# A nanobody interface on a thiol-disulfide isomerase

The starting design was a 118-residue nanobody whose three binding loops, CDR1 to CDR3, lay against a thiol-disulfide isomerase from Oceanospirillales. All structures here were computed, and each change in binding is a model's judgement of the interface, with nothing measured.

Target: MRTMLLSLLLLLPSLAAAASDGPAYSHWYDPARDPVADYAAAAADAEKQDKLVLMILGGDWCSWCHRLDKFISSRPELNERLHEQFVVMKVNFSEDNENEAFIGQLPEFLGYPHFFIASADQEIIGAQNTGLLEEGEGYSLQAIEAFLSQWEDYSQKVAK

Starting nanobody: QVQLQESGGGLVQAGGSLRLSCAASGTIFSIFPYGWYRQAPGKEREFVATITSSGSTDYADSVKGRFTISRDNAKNTVYLQMNSLKPEDTAVYYCAVKVGIFPTSTYWGQGTQVTVSS

In silico complex, binder last:
């Protein structure tokens, strides 16, 4: 009697692959999106992944927003550090749609791009003036690394 | 957990002054606007004053020129200086902060009683 061992290969969807494609709310400053619905979705995803929400306020018109996106996305190690901590949510401000009902409820800020950090409970727990991250015509690697380290330290202190 | 603790209330004669304090903990004080509200017996809670993170202020018409809101980010404290007090200023005074976009993201202190005798 030969018993054939049937190896059941469980294909678990890669969490990294799902994160690398990203949800629709993290791709673009899209005037057609509802930021209230997106915030609820981003918070739910952050809870599942044990992460914070990074709200990036900006618009397609915003050259510094594009420079920031390129600065991070062109640096794989930096991009990985950001997405390991944060579910990223893009919030549109534009002539087409200023999103006044959502943006008007956020703490005061000076301009775009701007960062707010939220908990999975949808409470604002931090902000970053991204003008302070600038260097010359672009961004400071050291300043962005310091920002990431700050929130890594926060997450370690509150870890359960 | 966000916690707000008011102090500095009491009994004062009309025309007198009081300074209320609101000590905040459990949130990043410097990024949020803070407000003072009050509730007299049998009335709804009403807006008194607000101060933004940049220090811009706004006041209810009934207190303009008499009350001054301020903040000290180093002490995580908001103040309400109340001058030229009137009997109609008698109320429980509440400090508040909103740390999100929903009403449930608003935190209130327990309140401090201000009583202005005529």

Residues are numbered sequentially along each chain, not by an antibody scheme. In CDR1, I28 rested on target I125 and W151, I31 on target G126 and A127, and F32 on target P107 and I124. In CDR2, T52 and S54 hydrogen-bonded to target E108.

CDR3 paired its backbone at V99 with target I124, while its K98 and Y107 hydrogen-bonded to target Q105 and E123, respectively. Its I101 lay against target Y39, F102 and Q105, and the nanobody's own F102 against target Q122. Every swap below was made in the nanobody.

## The loops facing target E108 and E123

The first step combined S54M, S56R and V99R, and predicted binding was essentially unchanged. M54 traded a side-chain hydrogen bond to target E108 for packing along E108, F109 and L110. R56, at a previously idle position, formed a salt bridge with target E108, and R99 formed one with E123, although I28 left target I125. The new contacts brought no net benefit, and the starting design was retained.

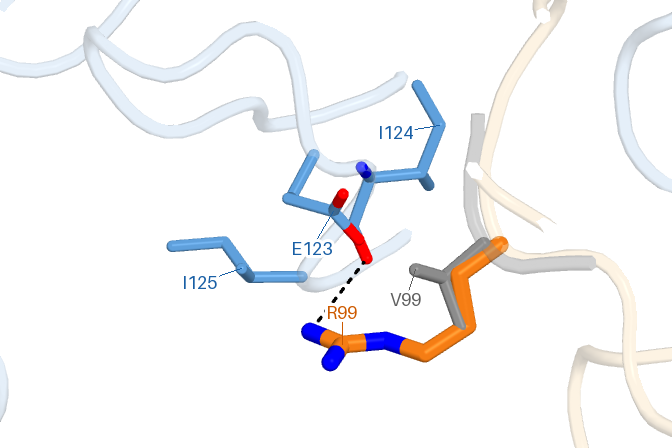
V99R beside target E123, I124 and I125, with the old side chain in gray, the new one in orange and target residues in blue. The close-ups each come from a single predicted structure, whose polar contacts are dashed; some don't hold up in repeat predictions, and the text doesn't count them.

With T52V, F102Y and Y107L, the nanobody was predicted to bind more weakly. The model could not place it reliably, so explanations for this and similar variants are inferences from the earlier contacts. Valine and leucine lack the hydroxyls of T52 and Y107, which had hydrogen-bonded to target E108 and E123.

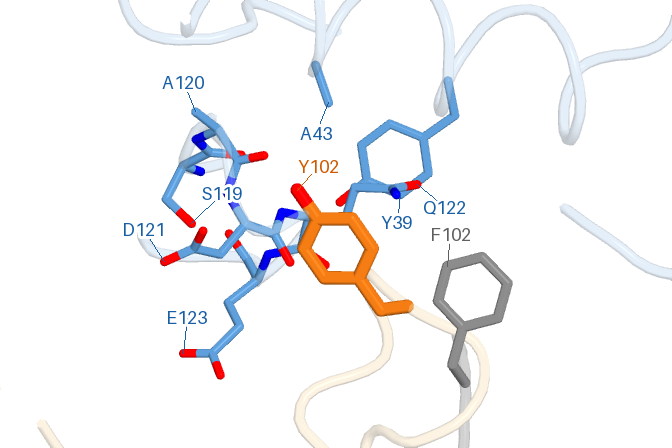
F102Y, overlaid on the earlier pose, near target Y39, Q122 and E123.

I31L, S54T and Y107F also weakened predicted binding and left the pose uncertain. Phenylalanine kept the ring at 107 but could not hydrogen-bond to target E123, a possible cost that was inseparable from the other swaps.

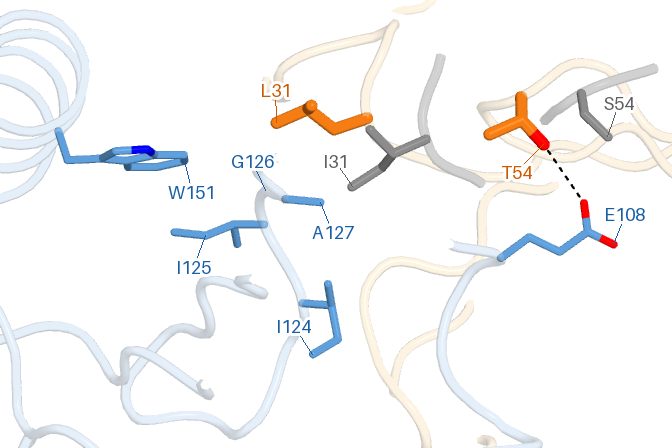
I31L and S54T with target E108 and I124 to A127.

The next variant, carrying V99R, I101V and S105N, was predicted to bind much more tightly and became the best design so far. R99 kept the backbone pairing with target I124, added a hydrogen bond to that backbone and formed a salt bridge with E123. The smaller V101 retained the contacts of isoleucine and also reached target L106. Whereas S105 had only grazed target Q122, N105 hydrogen-bonded to its backbone and to E123.

The nanobody's F102 also gained target V36 and Y39, while I28 again left target I125. CDR3 appeared better seated as a whole, and no single swap could take the credit.

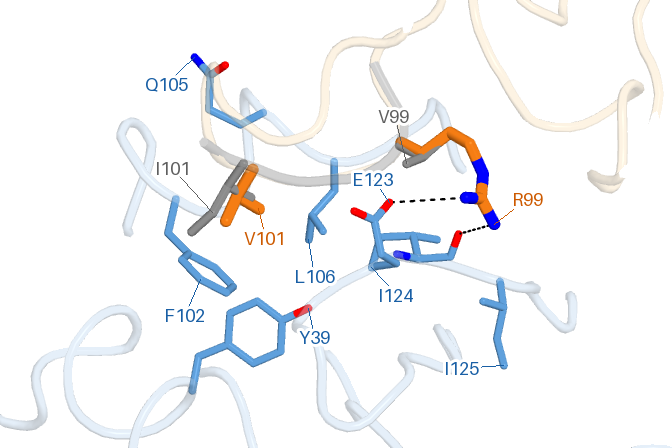
I101V and V99R among target Y39, F102, Q105, L106, E123 and I124.

Adding S53R, F102S and Y107K gave much weaker predicted binding and no dependable pose. Serine could not replace the ring lying on target V36, Y39 and Q122. Positive charges placed near target E108 and E123 did not rescue the combination.

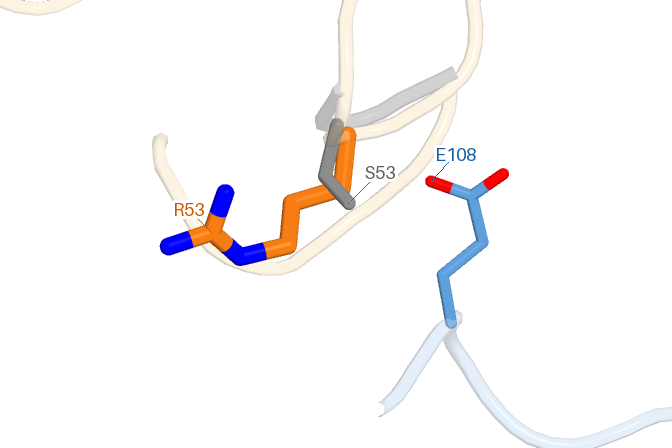
S53R, overlaid on the earlier pose, beside target E108.

S53N, S54M and S56R tightened predicted binding, and all were carried forward. S53 had hydrogen-bonded to target E108, whereas N53 packed against that residue and bonded to its backbone. M54 gave up serine's hydrogen bonds to lie along target E108, F109 and L110, and R56 supplied a salt bridge to E108. The latter two swaps had brought no net gain in the first step, so their value may have depended on N53 or the remodelled CDR3.

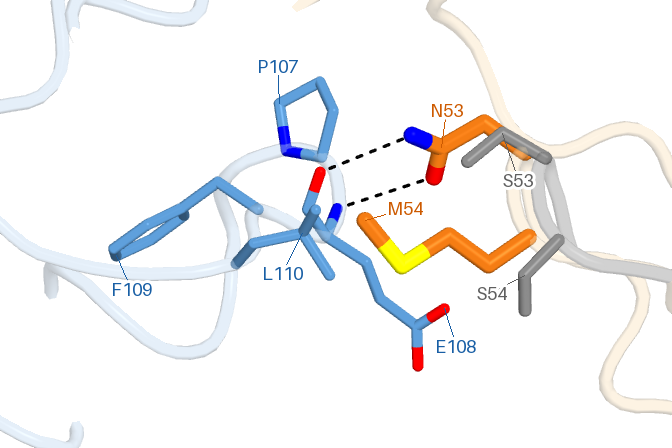
S54M and S53N along target P107 to L110.

## CDR1 and CDR3 along target Q122 to A127

Predicted binding became much weaker with I31T, G100D and Y107Q, and no clear pose emerged. Threonine offered less nonpolar surface to target G126 and A127, and glutamine removed the ring resting on E123. Aspartate put a negative charge where glycine had just brushed target Q105 and I124.

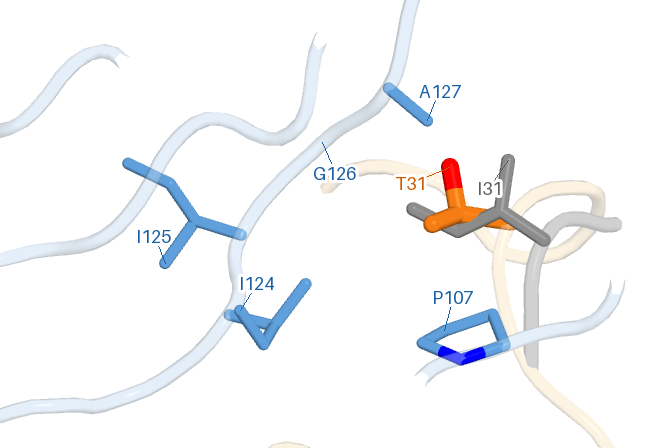
I31T near target P107 and I124 to A127.

R99D, F102I and N105S likewise produced a design predicted to bind much more weakly, with its placement unresolved. Aspartate probably turned attraction to target E123 into repulsion. The other swaps removed the ring against target V36 and Y39 and the amide that bonded to Q122 and E123.

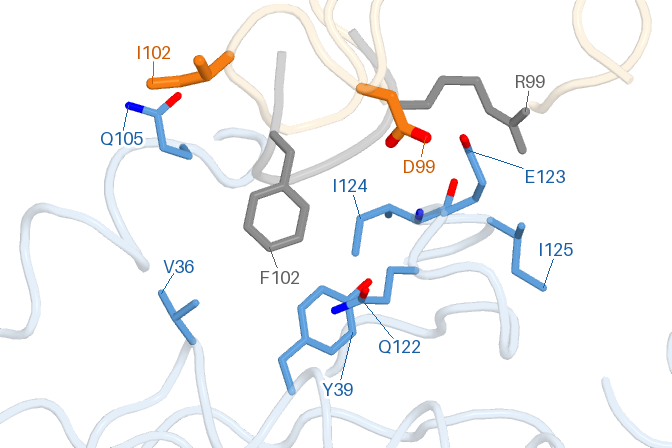
F102I and R99D, overlaid on the earlier pose, with target V36, Y39, Q122 and E123.

For I31S, F32I and F102W, the prediction was again much weaker binding without a reliable pose. Both CDR1 side chains shrank, plausibly loosening their fit against target P107, I124, G126 and A127. Tryptophan may also have been too bulky beside target V36 and Y39.

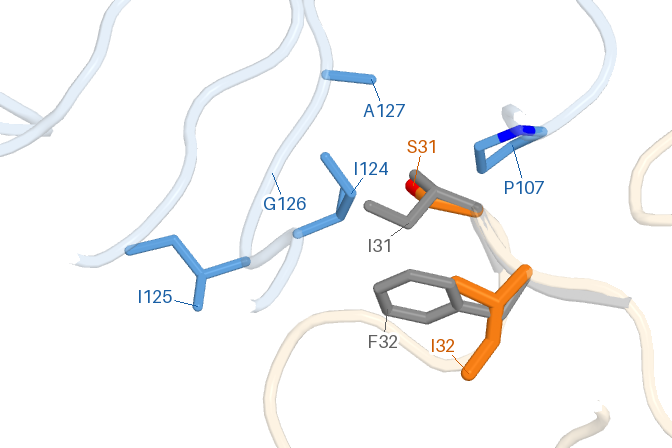
I31S and F32I, overlaid on the earlier pose, near target P107 and I124 to A127.

The pair R99Q and N105F was predicted to bind more weakly than the best design so far. Q99 preserved the backbone pairing with target I124, but lost the additional bond there and replaced the salt bridge to E123 with a neutral hydrogen bond. F105 lay on target Q122 and E123 without asparagine's hydrogen bonds, and the nanobody's F102 lost target V36. This suggested that the polar patch was better served by charge and hydrogen bonding than by added nonpolar surface.

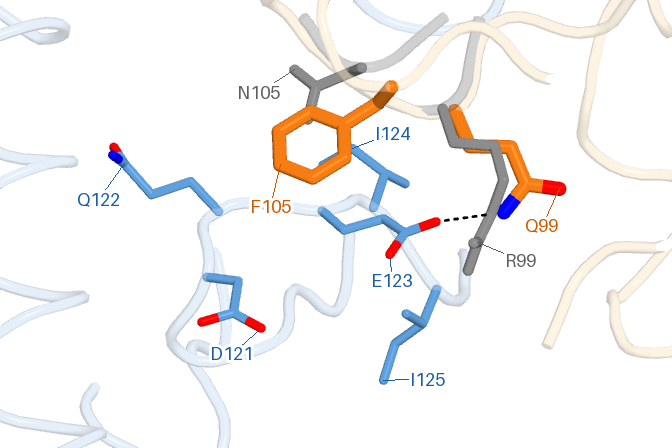
R99Q and N105F beside target D121 to I125.

## The surface from target P107 to G126

I31Y, F32M and N53K made predicted binding much weaker, and the model settled on no arrangement. Tyrosine may have crowded target G126 and A127, while methionine removed the ring against P107 and I124. The long lysine may not have reproduced the bond from N53 to the backbone of target E108.

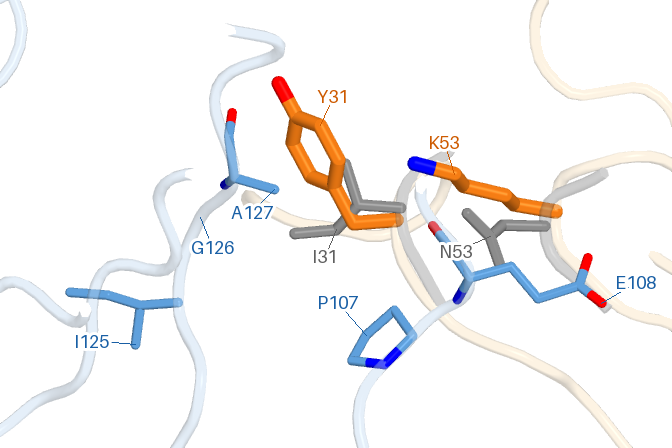
I31Y and N53K, overlaid on the earlier pose, with target P107, E108, G126 and A127.

Much weaker binding was also predicted for M54S with N105D, whose pose was uncertain. Serine gave up methionine's reach to target F109 and L110, although earlier designs had tolerated it. Aspartate resembles asparagine in shape, but its side chain normally cannot donate hydrogen bonds and would be expected to repel target E123.

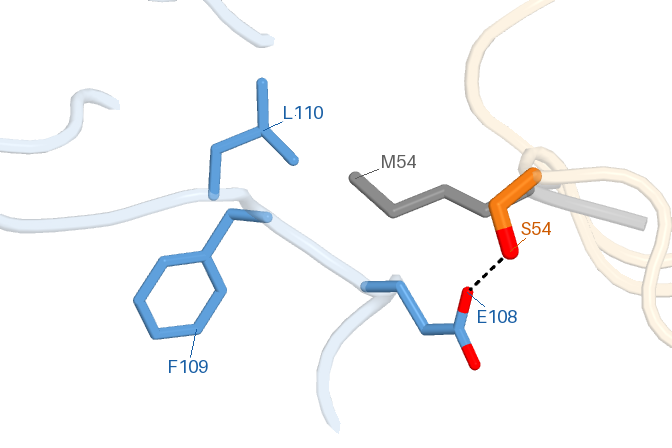
M54S beside target E108, F109 and L110.

A step introducing N53D, R99G and Y107W sharply weakened predicted binding and yielded no trustworthy pose. It placed an acid beside target E108, removed the salt bridge to E123 and replaced the tyrosine hydroxyl with a larger ring system. Any of these could have contributed.

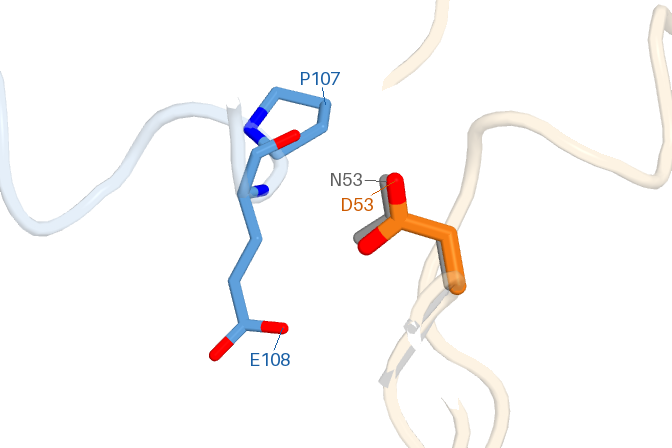
N53D, overlaid on the earlier pose, beside target P107 and E108.

With G100A, N105Y and Y107F, the design was predicted to bind far more weakly and could not be positioned with confidence. The amide at 105 and the hydroxyl at 107, both partners of target E123, were removed together. Alanine may also have restricted a loop shape that glycine allowed.

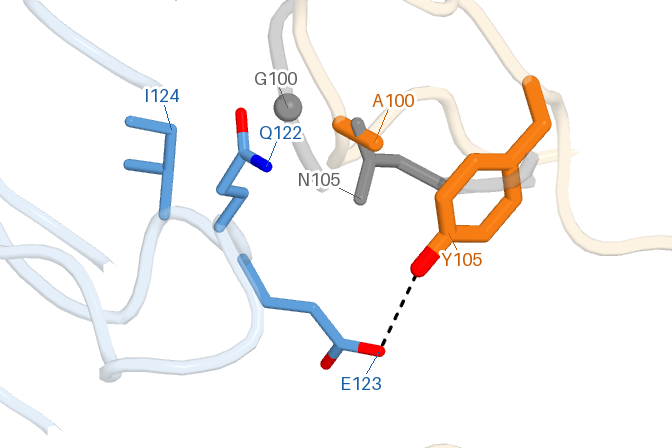
G100A and N105Y near target Q122, E123 and I124.

I31P, G100Y and Y107W similarly gave far weaker predicted binding and an unresolved pose. Proline could have distorted CDR1, and tyrosine demanded room near target Q105 and I124 where there had been no side chain. Position 107 again lost its hydroxyl.

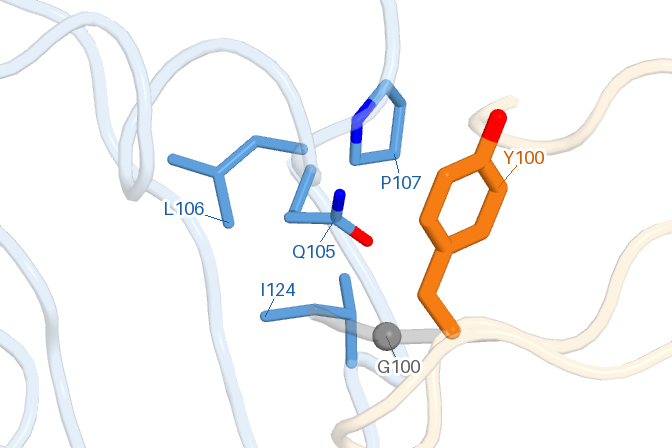
G100Y among target Q105, L106, P107 and I124.

After M54N and R99G, predicted binding was much weaker, with no reliable placement. Asparagine was probably a poorer match for the nonpolar target F109 and L110. Glycine removed the charge facing target E123 and may have loosened the backbone paired with I124.

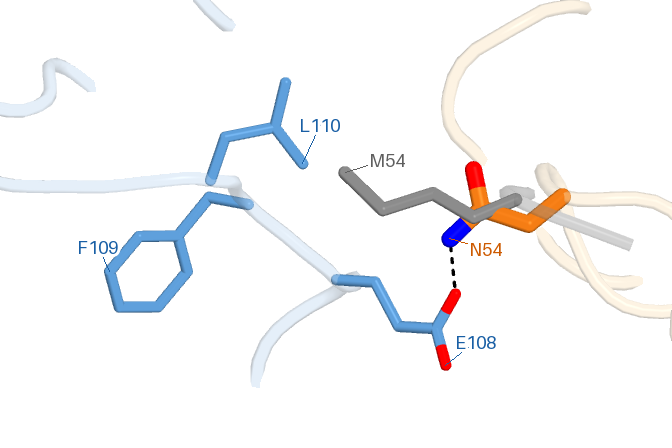
M54N beside target E108, F109 and L110.

The variant with I31L and F32Y was predicted to bind more tightly, and both swaps were kept. L31 shifted from target G126 and A127 to I124, I125 and G126. Y32 stayed against target I124 and hydrogen-bonded to its backbone, presumably through the new hydroxyl, while R99 lost its additional bond there. Target P107, no longer touched by residue 32, now met N53. I31L had earlier appeared in a weaker combination, so its separate contribution remained unknown.

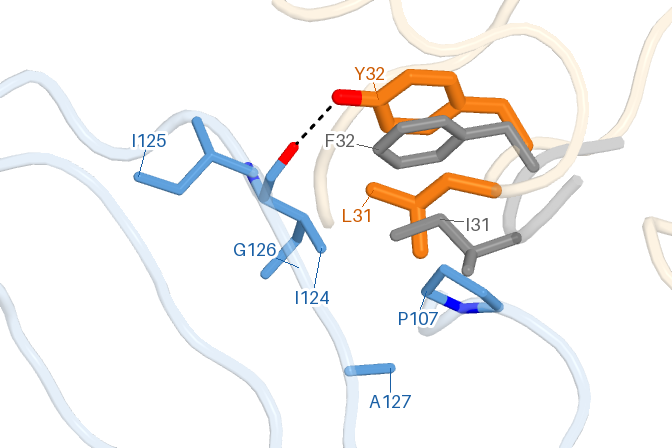
I31L and F32Y with target P107 and I124 to A127.

## The assembled interface

That variant was the best overall. It carried I31L, F32Y, S53N, S54M, S56R, V99R, I101V and S105N, had a confidently modelled interface, and was predicted to bind much more tightly than the starting design.

Final nanobody: QVQLQESGGGLVQAGGSLRLSCAASGTIFSLYPYGWYRQAPGKEREFVATITNMGRTDYADSVKGRFTISRDNAKNTVYLQMNSLKPEDTAVYYCAVKRGVFPTNTYWGQGTQVTVSS

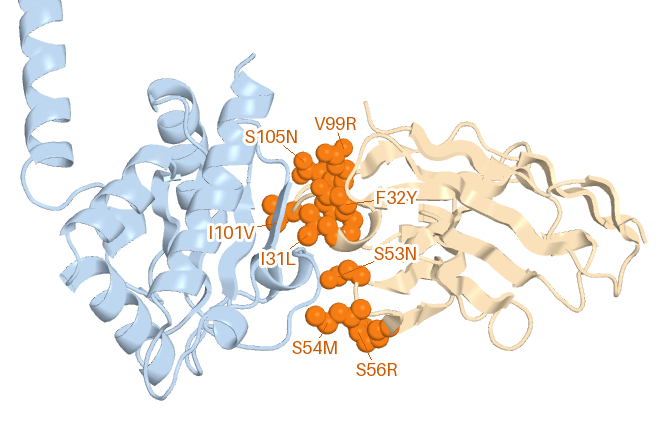
The final complex, with the target in pale blue, the nanobody in pale orange and side chains differing from the start as orange spheres.

The predictions favored a binder that surrounded both target glutamates with complementary side chains. Target E123 took a salt bridge from R99 and hydrogen bonds from N105 and Y107. Target E108 took a salt bridge from R56 and hydrogen bonds from T52 and N53. The backbone of target I124 was engaged by the backbone at 99 and by Y32, and target Q105 by K98.

Around these polar anchors, the predictions favored fitted nonpolar groups: leucine at 31 along target I124 to G126, methionine at 54 over target F109 and L110, valine at 101 against target Y39, F102, Q105 and L106, and phenylalanine at 102 on target V36 and Y39.

They disfavored combinations that put acids near the target's glutamates, removed R99 or N105, or replaced G100, F102 or Y107 in the nanobody. Because the swaps always came in groups, these preferences describe combinations more securely than individual residues.